The target is a DUF2922 domain-containing protein from Clostridia, represented by this sequence: MRKIAARLQLTFRTAGGSRRTISIEDPKTNLTDVEVQAAMDTIIAKNIFGTSDGDLVGVVSAQIVTTEVQEFNVM

The starting binder is a nanobody, numbered sequentially along its chain: QLQLVESGGGLVQAGGSLRLSCTASGSADSMGWFRQGPGKEREFVASIVIENGKKYYVDSVKGRFTISRDNAKNTLYLQMNSLKSEDTAVYYCAALEVEGSHLSYHWGKGTRVTVSS

Predicted structure:
Amino acid sequence: MRKIAARLQLTFRTAGGSRRTISIEDPKTNLTDVEVQAAMDTIIAKNIFGTSDGDLVGVVSAQIVTTEVQEFNVM
Amino acid sequence: QLQLVESGGGLVQAGGSLRLSCTASGSADSMGWFRQGPGKEREFVASIVIENGKKYYVDSVKGRFTISRDNAKNTLYLQMNSLKSEDTAVYYCAALEVEGSHLSYHWGKGTRVTVSS
């Protein structure tokens, strides 16, 4: 059995100058750059991810991380 | 349960204009339009961030489509000008809610736009 899972990792800059990454499970297929940018700016505008180094204030990067798990049937 | 109701689709000649509307039953963090053409995957068209009004467009519609929102009516608009046959699609209103690290998308039933040459 082969299983594949995808996560969207969004990395932001904080007001104090550090970085924070948020992982989104099971992202929509056919994501485009502009769609991802819009989602990240929505997250910043909502300002719900307070950190020890301040609020999220900017966009750094975004990537899809795919994990493949091969299961073997063993007894 | 957030509900989205689209309207304004129809048949229009190439070069013509059409305005789509989407009324939402509640609030969202951003709203937008997606479309699905014949034999294609649903694709992003445009969105607006509710808090600050920032707008985003896929390159193929820039300069031709304008997204806007009437806060008082909780209604999202898509003004479509200079329509082309490749704009033929079912257009879906979408709303994005951000809660913690979860993104929730809500979809309307869609409104069909057909552009004839």

Every structure and outcome described here is a computational prediction, and none comes from an experiment.

The first mutant, carrying V49N, V98Q and S101V, greatly underperforms the starting baseline in silico. In the baseline, binder V49 rests on target T42, and binder V98 lies against target I43 and K46. The mutant cannot be placed reliably, perhaps because polar amides suit these packing sites poorly.

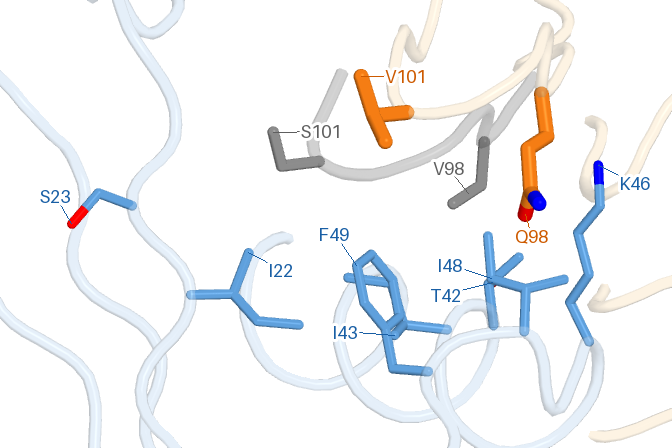
V98Q and S101V laid onto the baseline pose near target I43, K46 and F49, with old side chains gray, new ones orange and target residues blue. Dashes in these pictures mark polar contacts in a single prediction; the discussion ignores those that don't recur across predictions.

Pairing V98I with E99D is expected to hurt. Binder E99 has no stable partner, whereas V98 both packs against the target and hydrogen-bonds to its K46 through the backbone. The larger isoleucine may disturb that fit, but the mutant's pose is too uncertain to tell.

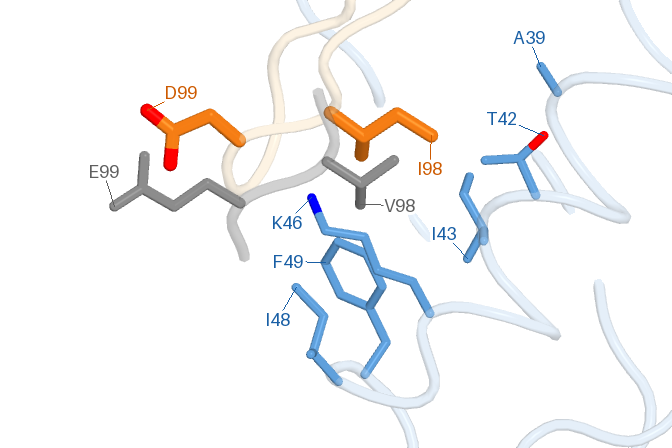
V98I and E99D beside target T42, I43, K46 and F49.

Y56M on its own underperforms by a wide margin. The binder's tyrosine covers target V34, A38 and D41 along a helix and hydrogen-bonds to D41. With methionine, no dependable pose emerges, suggesting that the ring, its hydroxyl or both anchor the binder here.

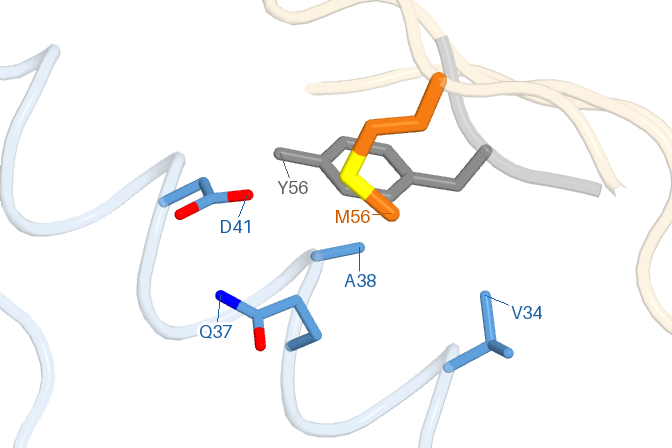
Y56M with target V34, Q37, A38 and D41.

Together, D29G, E51Y and K54D are expected to hurt severely. Binder D29 and K54 form salt bridges with target K46 and D41, respectively, while binder E51 touches target A45. The mutations remove both charge pairings and put an acid where it could repel target D41, which may explain why the placement becomes uncertain.

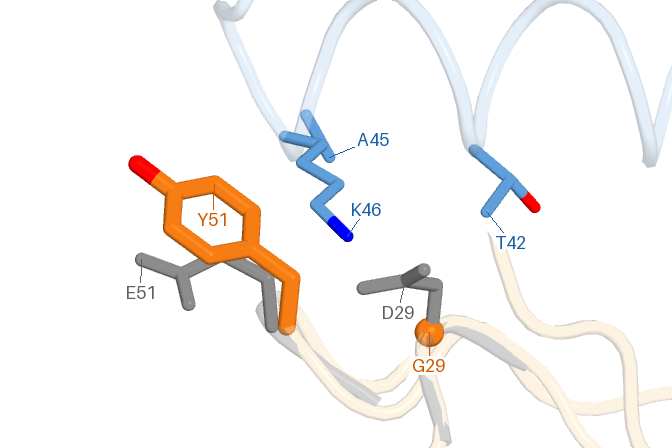
E51Y and D29G laid onto the baseline pose, with target T42, A45 and K46.

The mutant combining D29A, S30G and Y105F falls far below the baseline in silico. It gives up the binder's charged partner for target K46, the serine against target T42 and the hydroxyl of a tyrosine that grazes target E35. No clear binding mode is predicted, and the contributions cannot be separated.

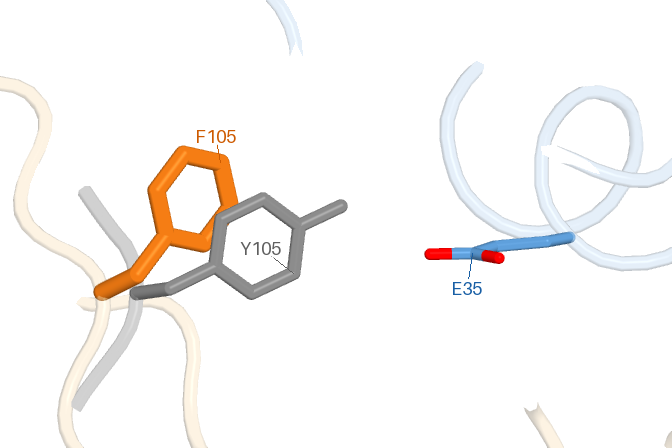
Y105F superimposed on the baseline pose near target E35.

With S47G, Y56W and S101D, the binder underperforms heavily. Its two serines make only glancing contact in the baseline, so suspicion falls on Y56. Tryptophan is aromatic but bulkier, and lacks the hydroxyl suited to target D41. This remains an inference, as the mutant has no trustworthy pose.

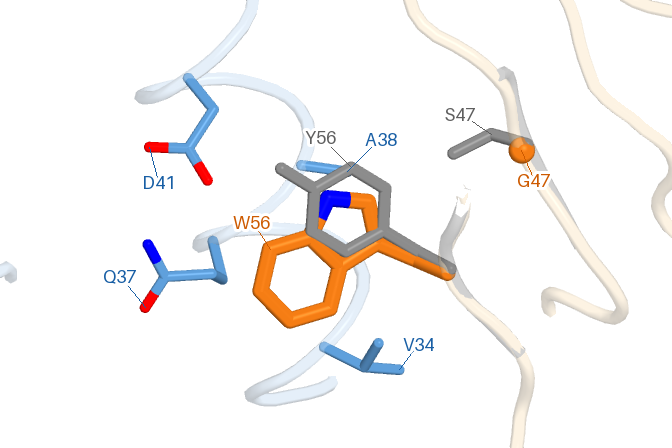
Y56W and S47G laid onto the baseline pose beside target V34, Q37, A38 and D41.

The single mutation D29E is expected to hurt. The binder adopts a different pose, in which E29 pairs with target R20 instead of K46, touches target T51 and hydrogen-bonds to the backbone of target S52. Charge alone appears insufficient to hold the original arrangement, which may need aspartate's shorter reach.

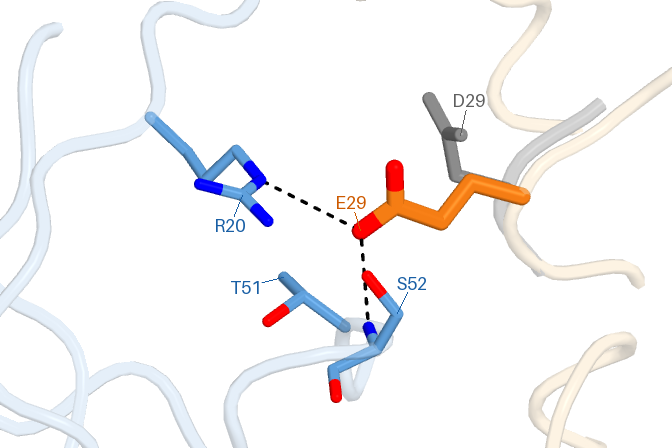
D29E with target R20, T51 and S52, the old binder laid onto the new pose.

D29N with E51D underperforms markedly. Asparagine keeps roughly the shape of binder D29 but cannot form its salt bridge to target K46, while E51D shortens the side chain against target A45. The complex becomes ill defined, plausibly through the lost charge.

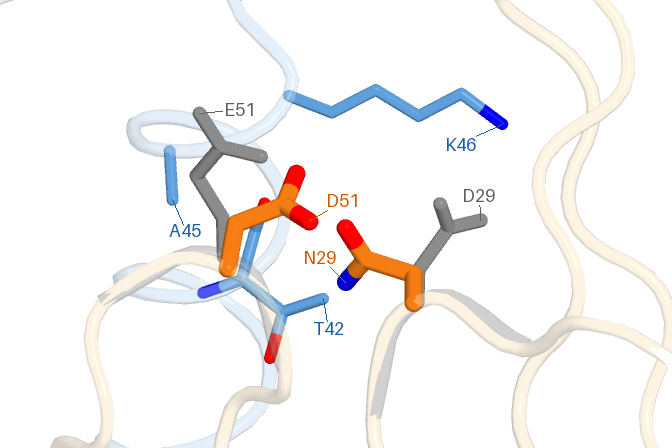
D29N and E51D overlaid on the baseline pose near target T42, A45 and K46.

Taken alone, D29A is expected to hurt greatly. Removing the carboxylate that pairs with target K46 is enough to leave the binder without a reliable orientation. The same loss could account for the earlier combinations that neutralize D29, although it does not clear their other mutations.

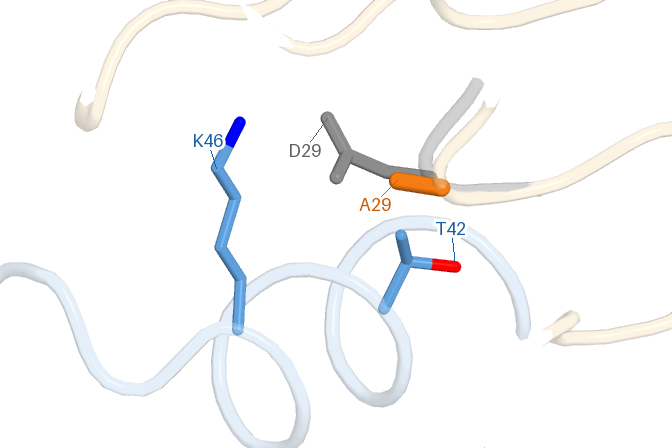
D29A laid onto the baseline pose with target T42 and K46.

V49I outperforms the starting design in silico and becomes the baseline. Binder V49 packs against target T42, and isoleucine keeps that contact while also reaching target D41. The extra carbon probably fills space along the helix without sacrificing valine's branched shape.

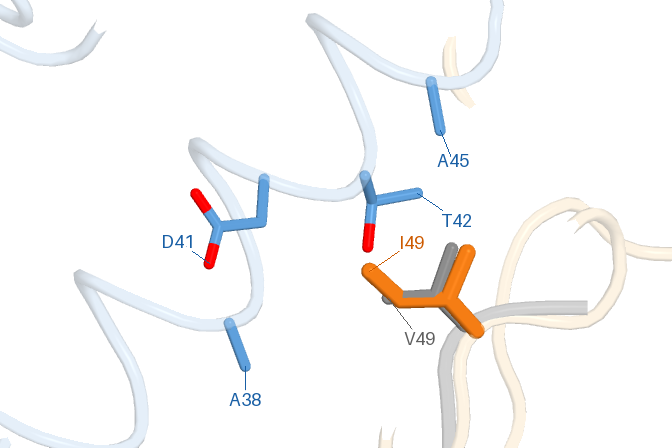
V49I with target A38, D41, T42 and A45.

Adding S30P, S47I and E51L to this baseline is expected to hurt substantially. Binder P30 stays against target T42, I47 packs on target E35 and A38, and L51 meets target A45 and K46. Hydrogen bonds to target N30 and E25 also appear, yet binder D29 loses its salt bridge to target K46. The added contacts seem a poor exchange for that pairing.

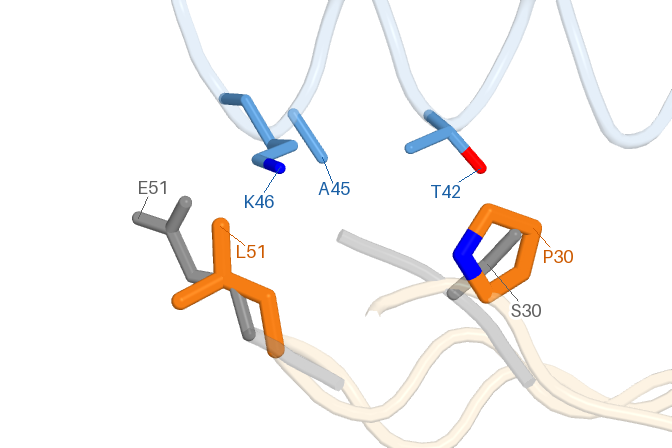
E51L and S30P beside target T42, A45 and K46.

The combination of E51K, G100V and S101T is expected to help, and all three are carried forward. Binder K51 settles against target A45, while V100 only brushes target I22 and F49. Binder T101 makes a backbone-to-backbone hydrogen bond with E25 on a target strand, and both T101 and H102 pack against that residue. Engaging the strand may outweigh the contacts lost between binder L96 and target T42 and between binder L103 and target I43, though no single mutation can be credited.

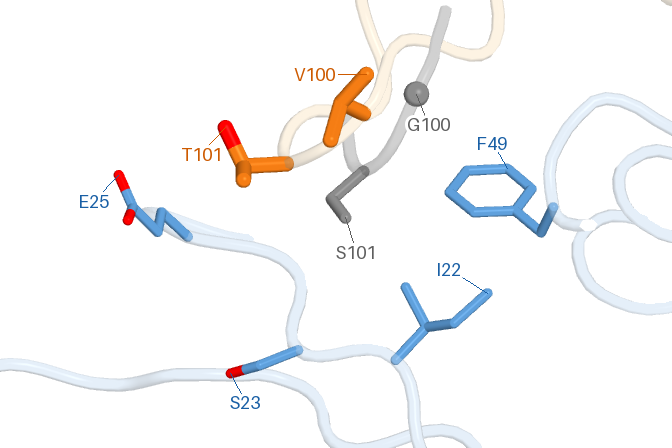
S101T and G100V with target I22, S23, E25 and F49.

A mutant bearing D29N, K54R and T101V badly underperforms the new baseline. Binder R54 could in principle still pair with target D41, and V101 retains the backbone groups that bond to target E25. Neutralizing binder D29 is therefore the likeliest cause, but there is no credible pose in which to check.

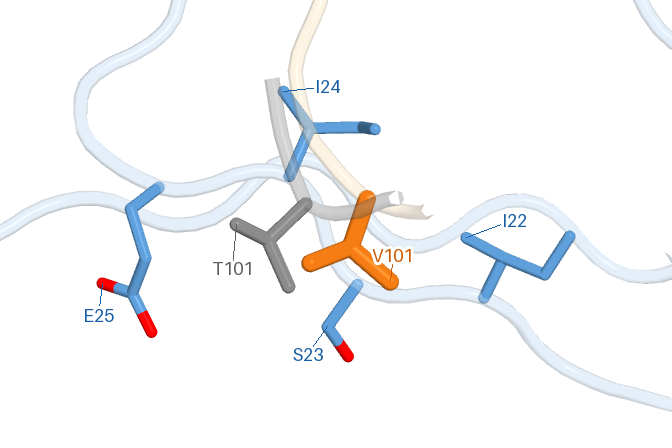
T101V alongside target I22, S23, I24 and E25.

Introducing V100Y and S104L gives a binder that outperforms the baseline in silico, so both mutations are kept. Where binder V100 merely skims target F49, tyrosine packs against it, as suits two aromatic side chains. Binder position 104 has no consistent target contact before or after, making Y100 the more plausible contributor, although it is not tested alone.

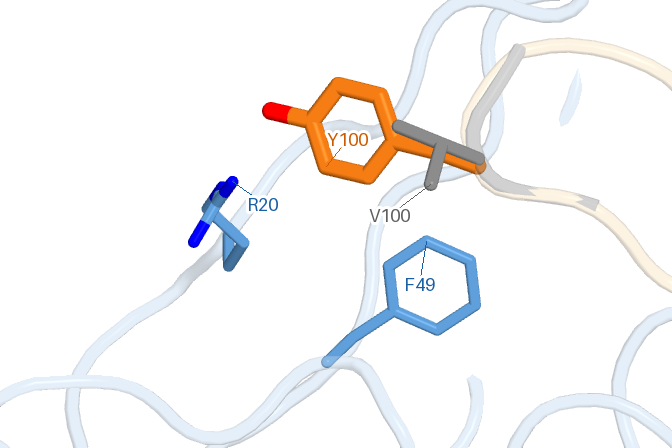
V100Y with target R20 and F49.

L96V, H102K and Y105F together are expected to do considerable harm. The shorter binder V96 no longer reaches target A39, and K102 loses the histidine's packing on target E25 despite its complementary charge. Binder F105 lacks the tyrosine's hydrogen bond to target E35 and its contact with target K28, both present in this baseline. Any of these losses could contribute.

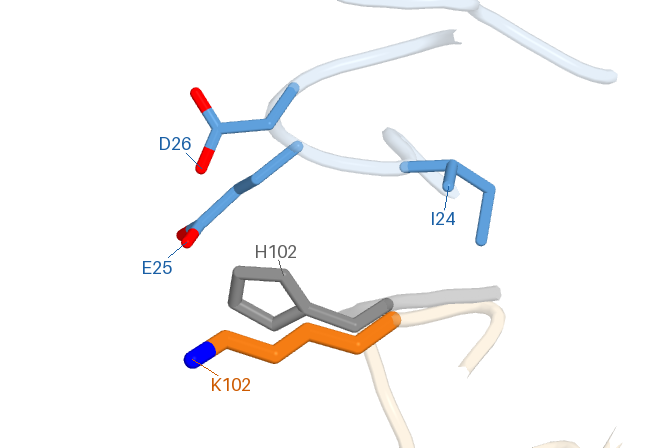
H102K near target I24, E25 and D26.

The mutant with S30A, I49L and E99D underperforms in silico. The mutated positions keep their contacts, including binder L49 against target D41 and T42, and so offer little explanation. Elsewhere, binder L96 and V98 lose their packing on target A39 and K46, respectively, suggesting an indirect shift in fit.

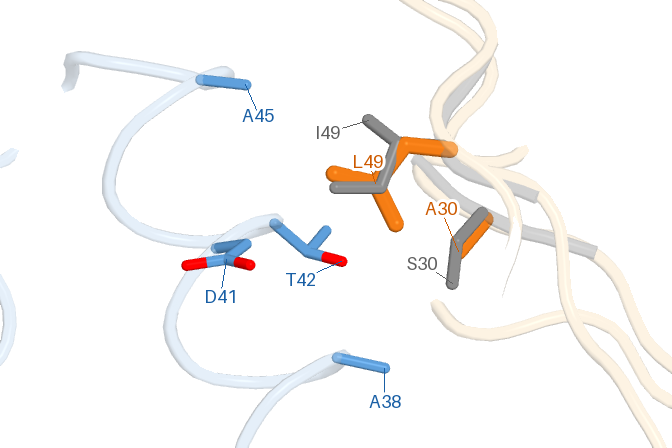
I49L and S30A beside target A38, D41, T42 and A45.

Combining D29L with N52Y is expected to hurt a great deal. Binder L29 packs on target T42 and K46 but cannot form the salt bridge. Binder Y52 takes over target A45 from binder K51, and other contacts rearrange, mostly around target T42. Once again, new packing appears unable to replace the charge pair.

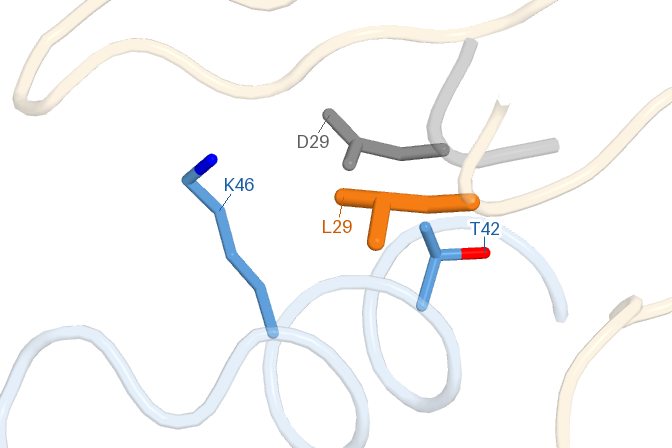
D29L with target T42 and K46.

The best design overall carries V49I, E51K, G100Y, S101T and S104L, has a confidently predicted interface and far outperforms the start in silico. Its sequence is: QLQLVESGGGLVQAGGSLRLSCTASGSADSMGWFRQGPGKEREFVASIIIKNGKKYYVDSVKGRFTISRDNAKNTLYLQMNSLKSEDTAVYYCAALEVEYTHLLYHWGKGTRVTVSS

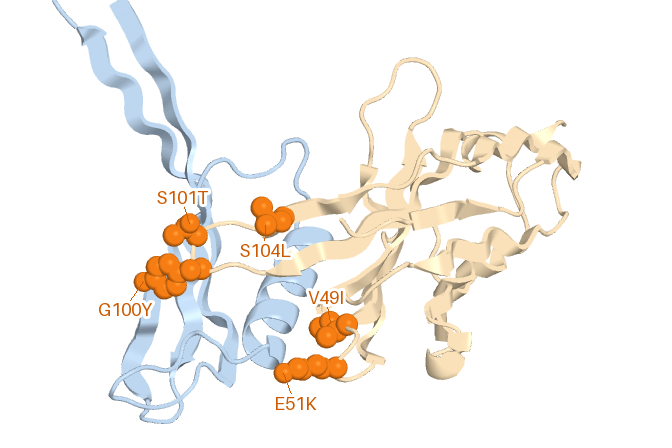
The final complex, with the target pale blue, the binder pale orange and side chains that differ from the start as orange spheres.

The predictions favor a binder that holds the target's helix with salt bridges, from binder D29 to target K46 and from binder K54 to target D41. The evidence is firmest for aspartate at 29, where even glutamate underperforms, and for tyrosine at binder position 56, which both covers the helix and hydrogen-bonds to it. Closely fitted aliphatic side chains, binder I49, L96 and V98, complete this surface, supported by F34, F44 and the hydrogen bond from Y105 to target E35.

Beside the helix, the predictions favor an aromatic residue at binder position 100 against target F49, and binder T101 and H102 along target E25, although these preferences rest on combined mutations. They argue against neutralizing or displacing binder D29, replacing Y56, reversing the charge of K54 and putting polar amides at the aliphatic sites. Extra contacts are not expected to help when they come at the cost of the salt bridge to target K46.